The starting design is an antibody Fv that sits against a DUF4430 domain-containing protein from Secundilactobacillus, using all three heavy-chain CDR loops and CDR-L3.

Target: MKKIMVTLAVGMGMFGVLGGSTITASAAKVHTGIPKVFRNKTYKAKTFHEEGLASHASIKFGTKAMRYTPAFAIDVYTTYKVKYKYLGKHTYYLVGRIYGNAPEGGIPWRYKIKYYNAHKIYAKDLTFANPRYTNFIFRR

Starting design: VH: QVQLVQSGAEVKKPGASVKVSCKASGYIFTDSAMHWVRQAPGQGLEWMGYIIASNGVAKYNEKFKGKATMTSDTSASTAYMELSSLRSDDTAVYYCARYGGPSYGNLGYWGQGTTVTVSS VL: DIVMTQSPSTLSASVGDRVTITCKASQSIDKYLAWYQQKPGKAPKLLISDASKLQSGVPSRFSGSGSGTEFTLTISSLQPDDFATYFCQQSKGIRLTFGQGTKLEIK

A model of the two together, with the target as the first chain:
Amino acid sequence: MKKIMVTLAVGMGMFGVLGGSTITASAAKVHTGIPKVFRNKTYKAKTFHEEGLASHASIKFGTKAMRYTPAFAIDVYTTYKVKYKYLGKHTYYLVGRIYGNAPEGGIPWRYKIKYYNAHKIYAKDLTFANPRYTNFIFRR
Amino acid sequence: QVQLVQSGAEVKKPGASVKVSCKASGYIFTDSAMHWVRQAPGQGLEWMGYIIASNGVAKYNEKFKGKATMTSDTSASTAYMELSSLRSDDTAVYYCARYGGPSYGNLGYWGQGTTVTVSS
Amino acid sequence: DIVMTQSPSTLSASVGDRVTITCKASQSIDKYLAWYQQKPGKAPKLLISDASKLQSGVPSRFSGSGSGTEFTLTISSLQPDDFATYFCQQSKGIRLTFGQGTKLEIK
Repeated sequence: MKKIMVTLAVGMGMFGVLGGSTITASAAKVHTGIPKVFRNKTYKAKTFHEEGLASHASIKFGTKAMRYTPAFAIDVYTTYKVKYKYLGKHTYYLVGRIYGNAPEGGIPWRYKIKYYNAHKIYAKDLTFANPRYTNFIFRR
Repeated sequence: QVQLVQSGAEVKKPGASVKVSCKASGYIFTDSAMHWVRQAPGQGLEWMGYIIASNGVAKYNEKFKGKATMTSDTSASTAYMELSSLRSDDTAVYYCARYGGPSYGNLGYWGQGTTVTVSS
Repeated sequence: DIVMTQSPSTLSASVGDRVTITCKASQSIDKYLAWYQQKPGKAPKLLISDASKLQSGVPSRFSGSGSGTEFTLTISSLQPDDFATYFCQQSKGIRLTFGQGTKLEIK
């Protein structure tokens, strides 16, 4: 999936800028929790090899949180208190918070996820800039 | 606040084994991997590998394969590192360490270290 | 493995001095470099990630720069608390590797 350029800075509350001048998240309804189509499902990215090791990224969705395991699992992170907006075209914008080495109250963490079918999604981590270990097609 | 508390110093003879513990608190133990780093006396830092707390899968620096075994106990929020067939050159301080989080870079939280002394 | 080489191995300096420590990687590690400070008998403390990102609670007199294969840690005005050993560490690859350390001593 191609990177979406952020061209519009106007957003609503905690959702921030969603990118693209033809789509505004400020108009979309905010929903609490993980979207039903992903809820309680685990997806895995394709295995790849680096430095003589094999690994894959994965995402485990709960009802209100999601656990992201980057490839090679150098660190695993869980995004809590998830809310989402449906952007149309089977695309969801998710916002939650991570805790740990963060200011009191955690820091916001953002994802854009395109749903192809029950077995295939594309997920982008919009907050962590390095897609090498995070942005993949995920399957179940 | 994140804390990593390690077991106390150990004195061992060559050929013995030692198991160092690292008890984690202040975060969800299964949210992060636990790394192990050694420091021989007067020397630099050597990365030994990590264990993924949620599933127990470990990845080792090749130098320490067969020497070190990393495990974890999620019910006790504790990671372990066992060294087998100890030699005098295994004398070092052993640290557990955790990544500071995806926004903050590399090993941001460290245990106090466990000194392992191997002497004949 | 990606070899990290620091220079100098030992640096003598006085309070108030500007000091610079260099770290070279055996291959490009882009910006994936961290700096640590370690005092005797203590665990290392993360100062800088991603070559230049200062960690929370670290004094602003510390700064990092560089990309690719050559990186520097600079202390703009040395304070008594800064006498310690400094390590660089790469995280471009899965196998983390550290520089051999630079001991910063009082002159």

Numbering runs sequentially along each chain. Heavy-chain D31 forms a salt bridge with target R67, heavy-chain Y50, I52 and Y99 cover target F72 through D75, and CDR-L3 hydrogen-bonds to target E51. All structures and binding changes here are computed, not measured.

## Heavy-chain Y109H

Does heavy-chain Y109H damage the interface? No, predicted binding holds. This CDR-H3 tyrosine hydrogen-bonds to and rests against target N101. Histidine makes no lasting contact, so those interactions seem dispensable here. The starting design remains the template, the best design so far.

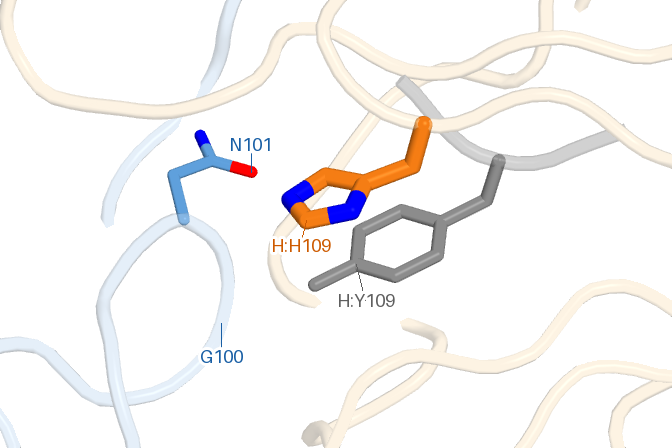
Heavy-chain Y109H near target G100 and N101, with the old side chain gray, the new one orange and target residues blue. Only one of the repeated predictions is pictured each time, with dashes for its possible hydrogen bonds; the description keeps to bonds found in a majority of the models.

## Heavy-chain T30V and D31N, light-chain R95K

Are these three mutations neutral together? Yes, by prediction, and the template stays. Heavy-chain V30 and light-chain K95 keep their predecessors' backbone hydrogen bonds. In CDR-H1, N31 trades the salt bridge for a hydrogen bond to target R67 and loses target T78 and Y80, but a backbone bond with target V76 may compensate.

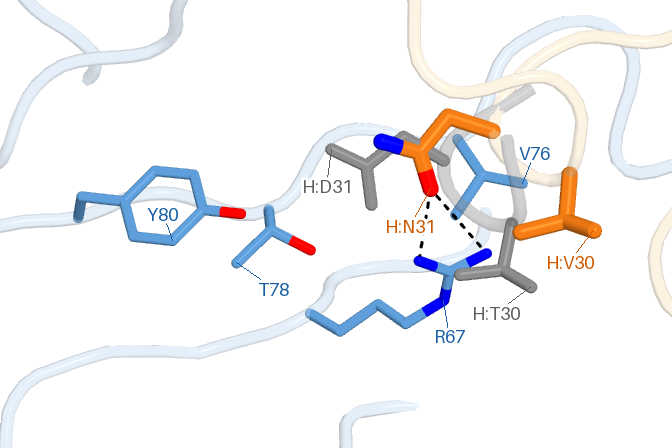
Heavy-chain D31N and T30V with target R67, V76, T78 and Y80.

## Light-chain K92R

Does binding survive light-chain K92R? Yes, it is predicted to improve, and this mutant becomes the template. The CDR-L3 lysine only grazes target R132 and Y133. Arginine sits near the like charge of R132, which hardly explains a gain. New contacts elsewhere, including a hydrogen bond from heavy-chain S54 to target R67, may contribute.

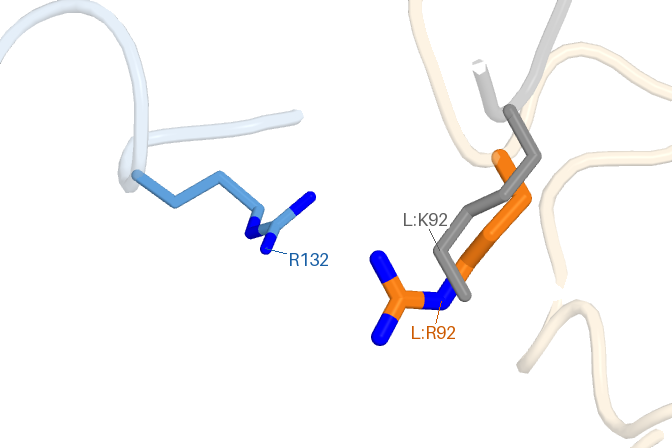
Light-chain K92R beside target R132.

## Heavy-chain I28T, light-chain Y32N and R92E

True or false: this trio changes binding very little. False; modelled binding deteriorates sharply, and the mutant is dropped. In the template, heavy-chain I28 touches target Y80 and Y99, and light-chain Y32 touches target N130. Glutamate near target R132 looks attractive, but the mutant cannot be placed reliably, so contacts cannot explain the loss.

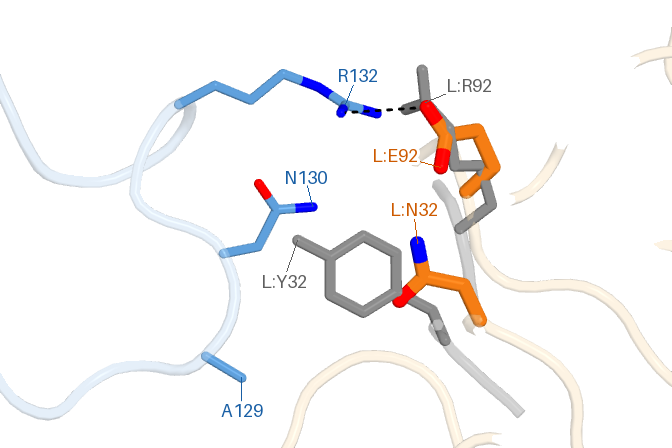
Light-chain R92E and Y32N with target A129, N130 and R132.

## Heavy-chain Y99R and G101M

Is this CDR-H3 pair beneficial, detrimental or neutral? Neutral, in the model, so the template stands. Heavy-chain R99 exchanges tyrosine's contact with target D75 for packing and a hydrogen bond at target I74. Heavy-chain M101 reaches target I107, where glycine only brushed target N101. Losses elsewhere may offset these gains.

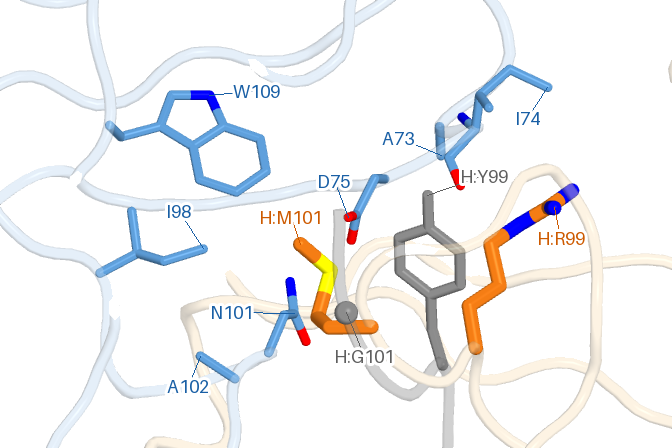
Heavy-chain Y99R and G101M with target residues including I74, D75 and N101.

## Heavy-chain D31N

Does heavy-chain D31N alone harm the interface? No, binding is expected to hold, and the template is unchanged. Asparagine again gives up target T78 and Y80 while hydrogen-bonding to target R67 and V76, now also N101. The salt bridge appears replaceable.

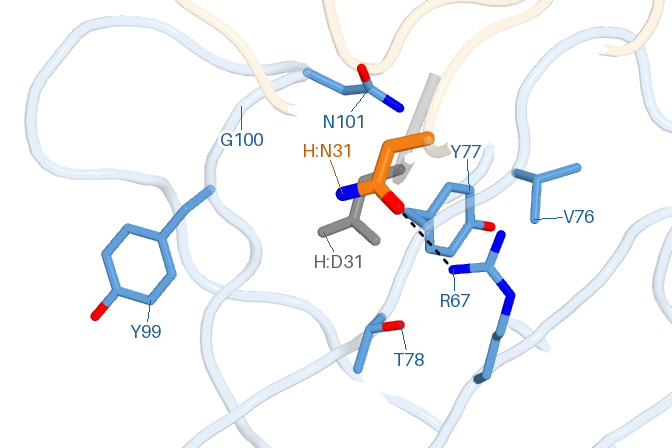
Heavy-chain D31N with target residues including R67, V76, T78 and N101.

## Light-chain Y32L

Is light-chain Y32L a neutral change? No, it is predicted to be detrimental, so tyrosine stays. Either CDR-L1 side chain lies against target N130, but with leucine, heavy-chain Y104 loses its own contact there. The aromatic ring may help organize this patch.

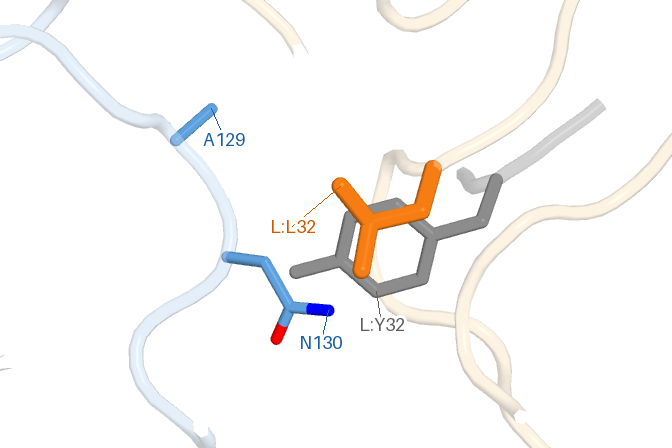
Light-chain Y32L beside target A129 and N130.

## Heavy-chain I28T

Does binding survive heavy-chain I28T intact? Yes, by prediction, though the mutation is not kept. Threonine gives up this CDR-H1 position's packing against target Y80 and Y99 at little apparent cost. That suggests the earlier sharp loss involved light-chain Y32N, R92E or both.

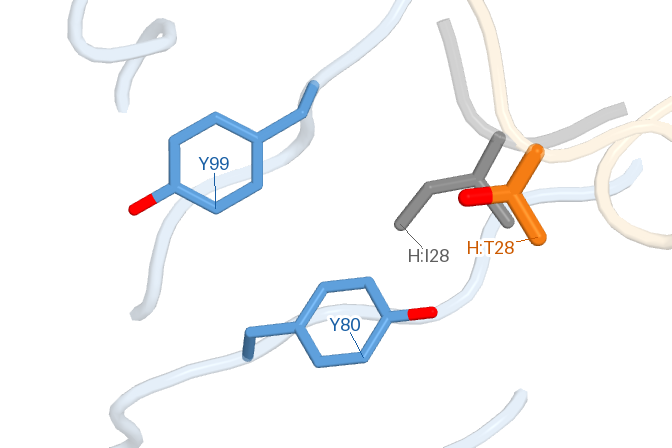
Heavy-chain I28T with target Y80 and Y99.

## Heavy-chain G101P, light-chain S91A and I94L

True or false: these mutations leave binding much as it was. False; computed binding improves, giving a new template. Where glycine skimmed target N101, heavy-chain P101 nestles against target N101, A102 and I107, and may stiffen CDR-H3. Light-chain L94 keeps target F72 but moves its packing from E51 and L53 to I74 and Y133. Light-chain residue 91, previously without steady contact, now grazes target N130. The whole pose shifts, and no single mutation can take the credit.

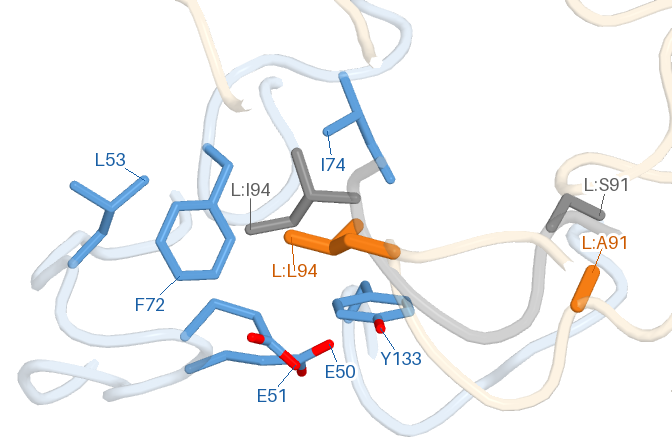
Light-chain I94L and S91A with target E50, E51, L53, F72, I74 and Y133.

## Heavy-chain K59H and R98T

Does this pair help, hurt or make no difference? It is predicted to help, and both mutations join the template. In CDR-H2, H59 keeps lysine's contact with target L53 but loses E51, while in CDR-H3, T98 lets go of target N101. Heavy-chain V2, Y99 and Y109 engage N101 instead, perhaps because removing the long arginine makes room.

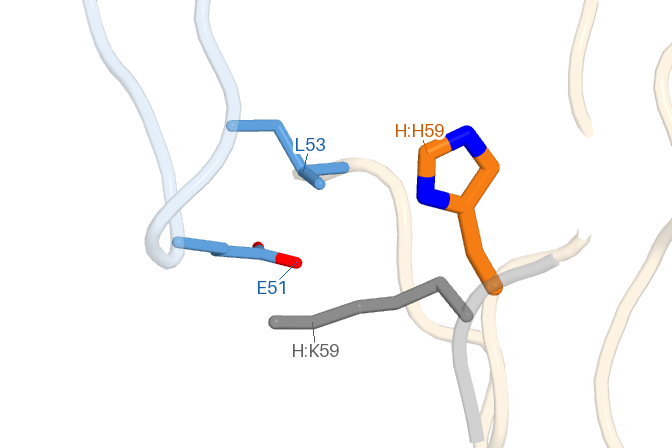
Heavy-chain K59H with target E51 and L53.

## Heavy-chain S103N

Does heavy-chain S103N damage the interface? Yes, modelled binding suffers, and serine stays. This CDR-H3 serine has no stable target contact, and asparagine only brushes target D75, so the contacts leave the loss unexplained.

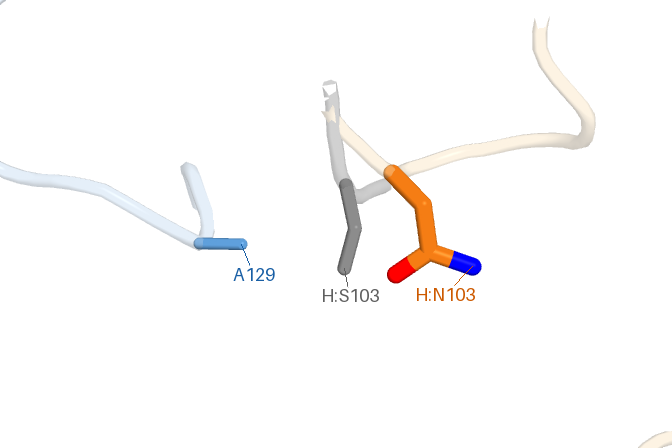
Heavy-chain S103N near target A129.

## Heavy-chain G26Q

Is heavy-chain G26Q neutral for binding? No, the prediction is worse, and the template keeps glycine. Both residues scarcely reach target G100, but heavy-chain A33 loses its backbone bond with target I74. Glycine may allow a CDR-H1 shape that glutamine disturbs.

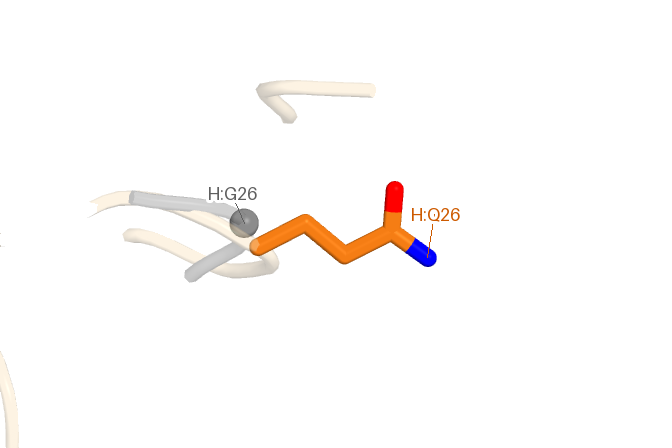
Heavy-chain G26Q, with no target residue near enough to draw.

## Heavy-chain P102G, light-chain D30Y and L94F

Does binding come through these mutations intact? No, it is predicted to weaken greatly, and none is kept. Heavy-chain G102 loses proline's packing against target W109 and may loosen CDR-H3. Light-chain F94 keeps target F72 and spreads over E50, E51 and L53, but loses Y133 and the backbone bond to E51. Light-chain residue 30 makes no steady contact either way. The blame cannot be assigned to one mutation.

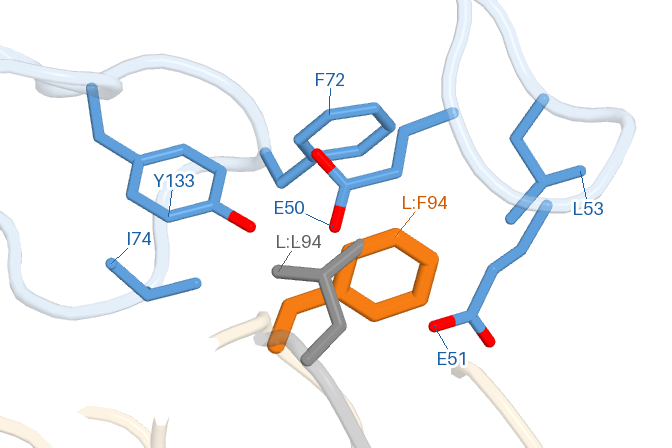
Light-chain L94F with target E50, E51, L53, F72, I74 and Y133.

## Heavy-chain Y104I and Y109S

True or false: replacing these CDR-H3 tyrosines matters little. False; predicted binding declines, so both stay. Heavy-chain I104 retains target I74 and F128 but loses N130 and Y133, while heavy-chain S109 loses the hydrogen bond to target N101. Since histidine was tolerated at 109, position 104 may matter more, although that was on an earlier template.

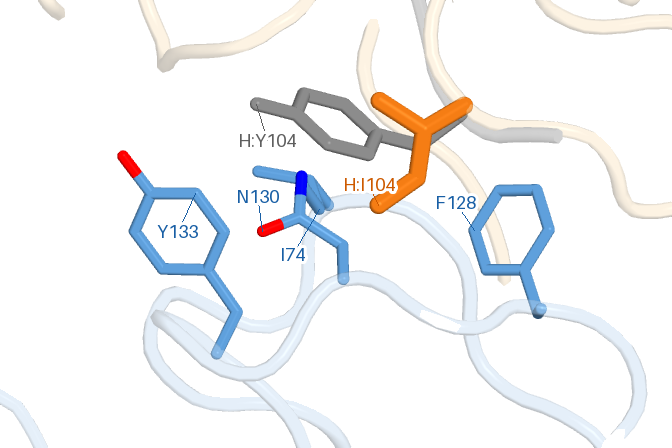
Heavy-chain Y104I with target I74, F128, N130 and Y133.

## Heavy-chain Y50M

Which describes heavy-chain Y50M: beneficial, detrimental or neutral? Beneficial, in the model, and it is carried forward. By now this CDR-H2 tyrosine only skims target L53 and I74. Methionine settles against I74, perhaps because a flexible, nonpolar chain fits better. Light-chain R95 also gains a salt bridge with target E51.

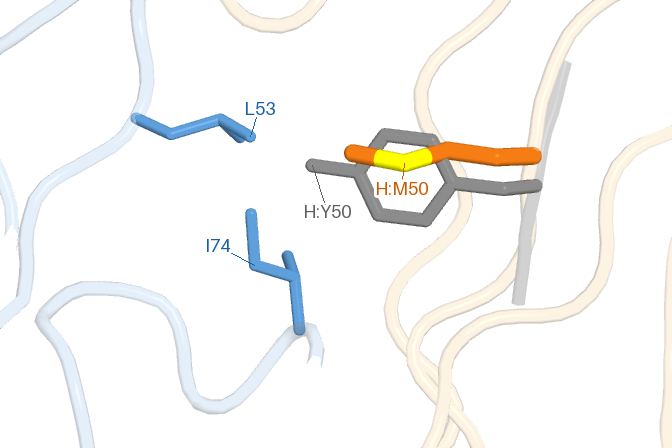
Heavy-chain Y50M with target L53 and I74.

## What this target wants

The best design combines heavy-chain Y50M, K59H, R98T and G101P with light-chain S91A, K92R and I94L. It is predicted to bind far better than the start, with a confidently modelled interface.

Final design: VH: QVQLVQSGAEVKKPGASVKVSCKASGYIFTDSAMHWVRQAPGQGLEWMGMIIASNGVAHYNEKFKGKATMTSDTSASTAYMELSSLRSDDTAVYYCATYGPPSYGNLGYWGQGTTVTVSS VL: DIVMTQSPSTLSASVGDRVTITCKASQSIDKYLAWYQQKPGKAPKLLISDASKLQSGVPSRFSGSGSGTEFTLTISSLQPDDFATYFCQQARGLRLTFGQGTKLEIK

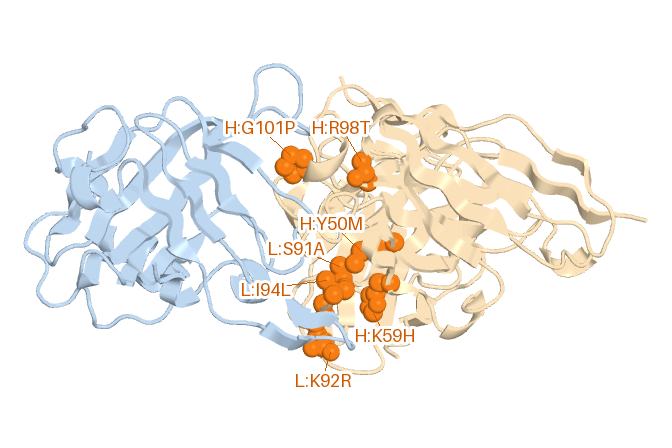
The final complex, with the target pale blue, the binder pale orange and side chains that differ from the start as orange spheres.

The predictions favor nonpolar and aromatic packing around target F72 and I74, supplied by heavy-chain M50, I52, Y99 and Y104 and light-chain L94. They also favor prolines at heavy-chain 101 and 102 against target W109, tyrosine at light-chain 32 against target N130, and arginine at light-chain 92 despite the nearby positive charge. Backbone hydrogen bonds to target E51, I74, V76 and N101 complete the interface.

On earlier templates, heavy-chain 28, 31 and 109 each tolerate a polar replacement. The predictions argue against glutamine at heavy-chain 26, asparagine at heavy-chain 103 and leucine at light-chain 32. Less certainly, since these come only in combinations, they discourage removing heavy-chain P102 or Y104, or placing glutamate at light-chain 92 or phenylalanine at light-chain 94.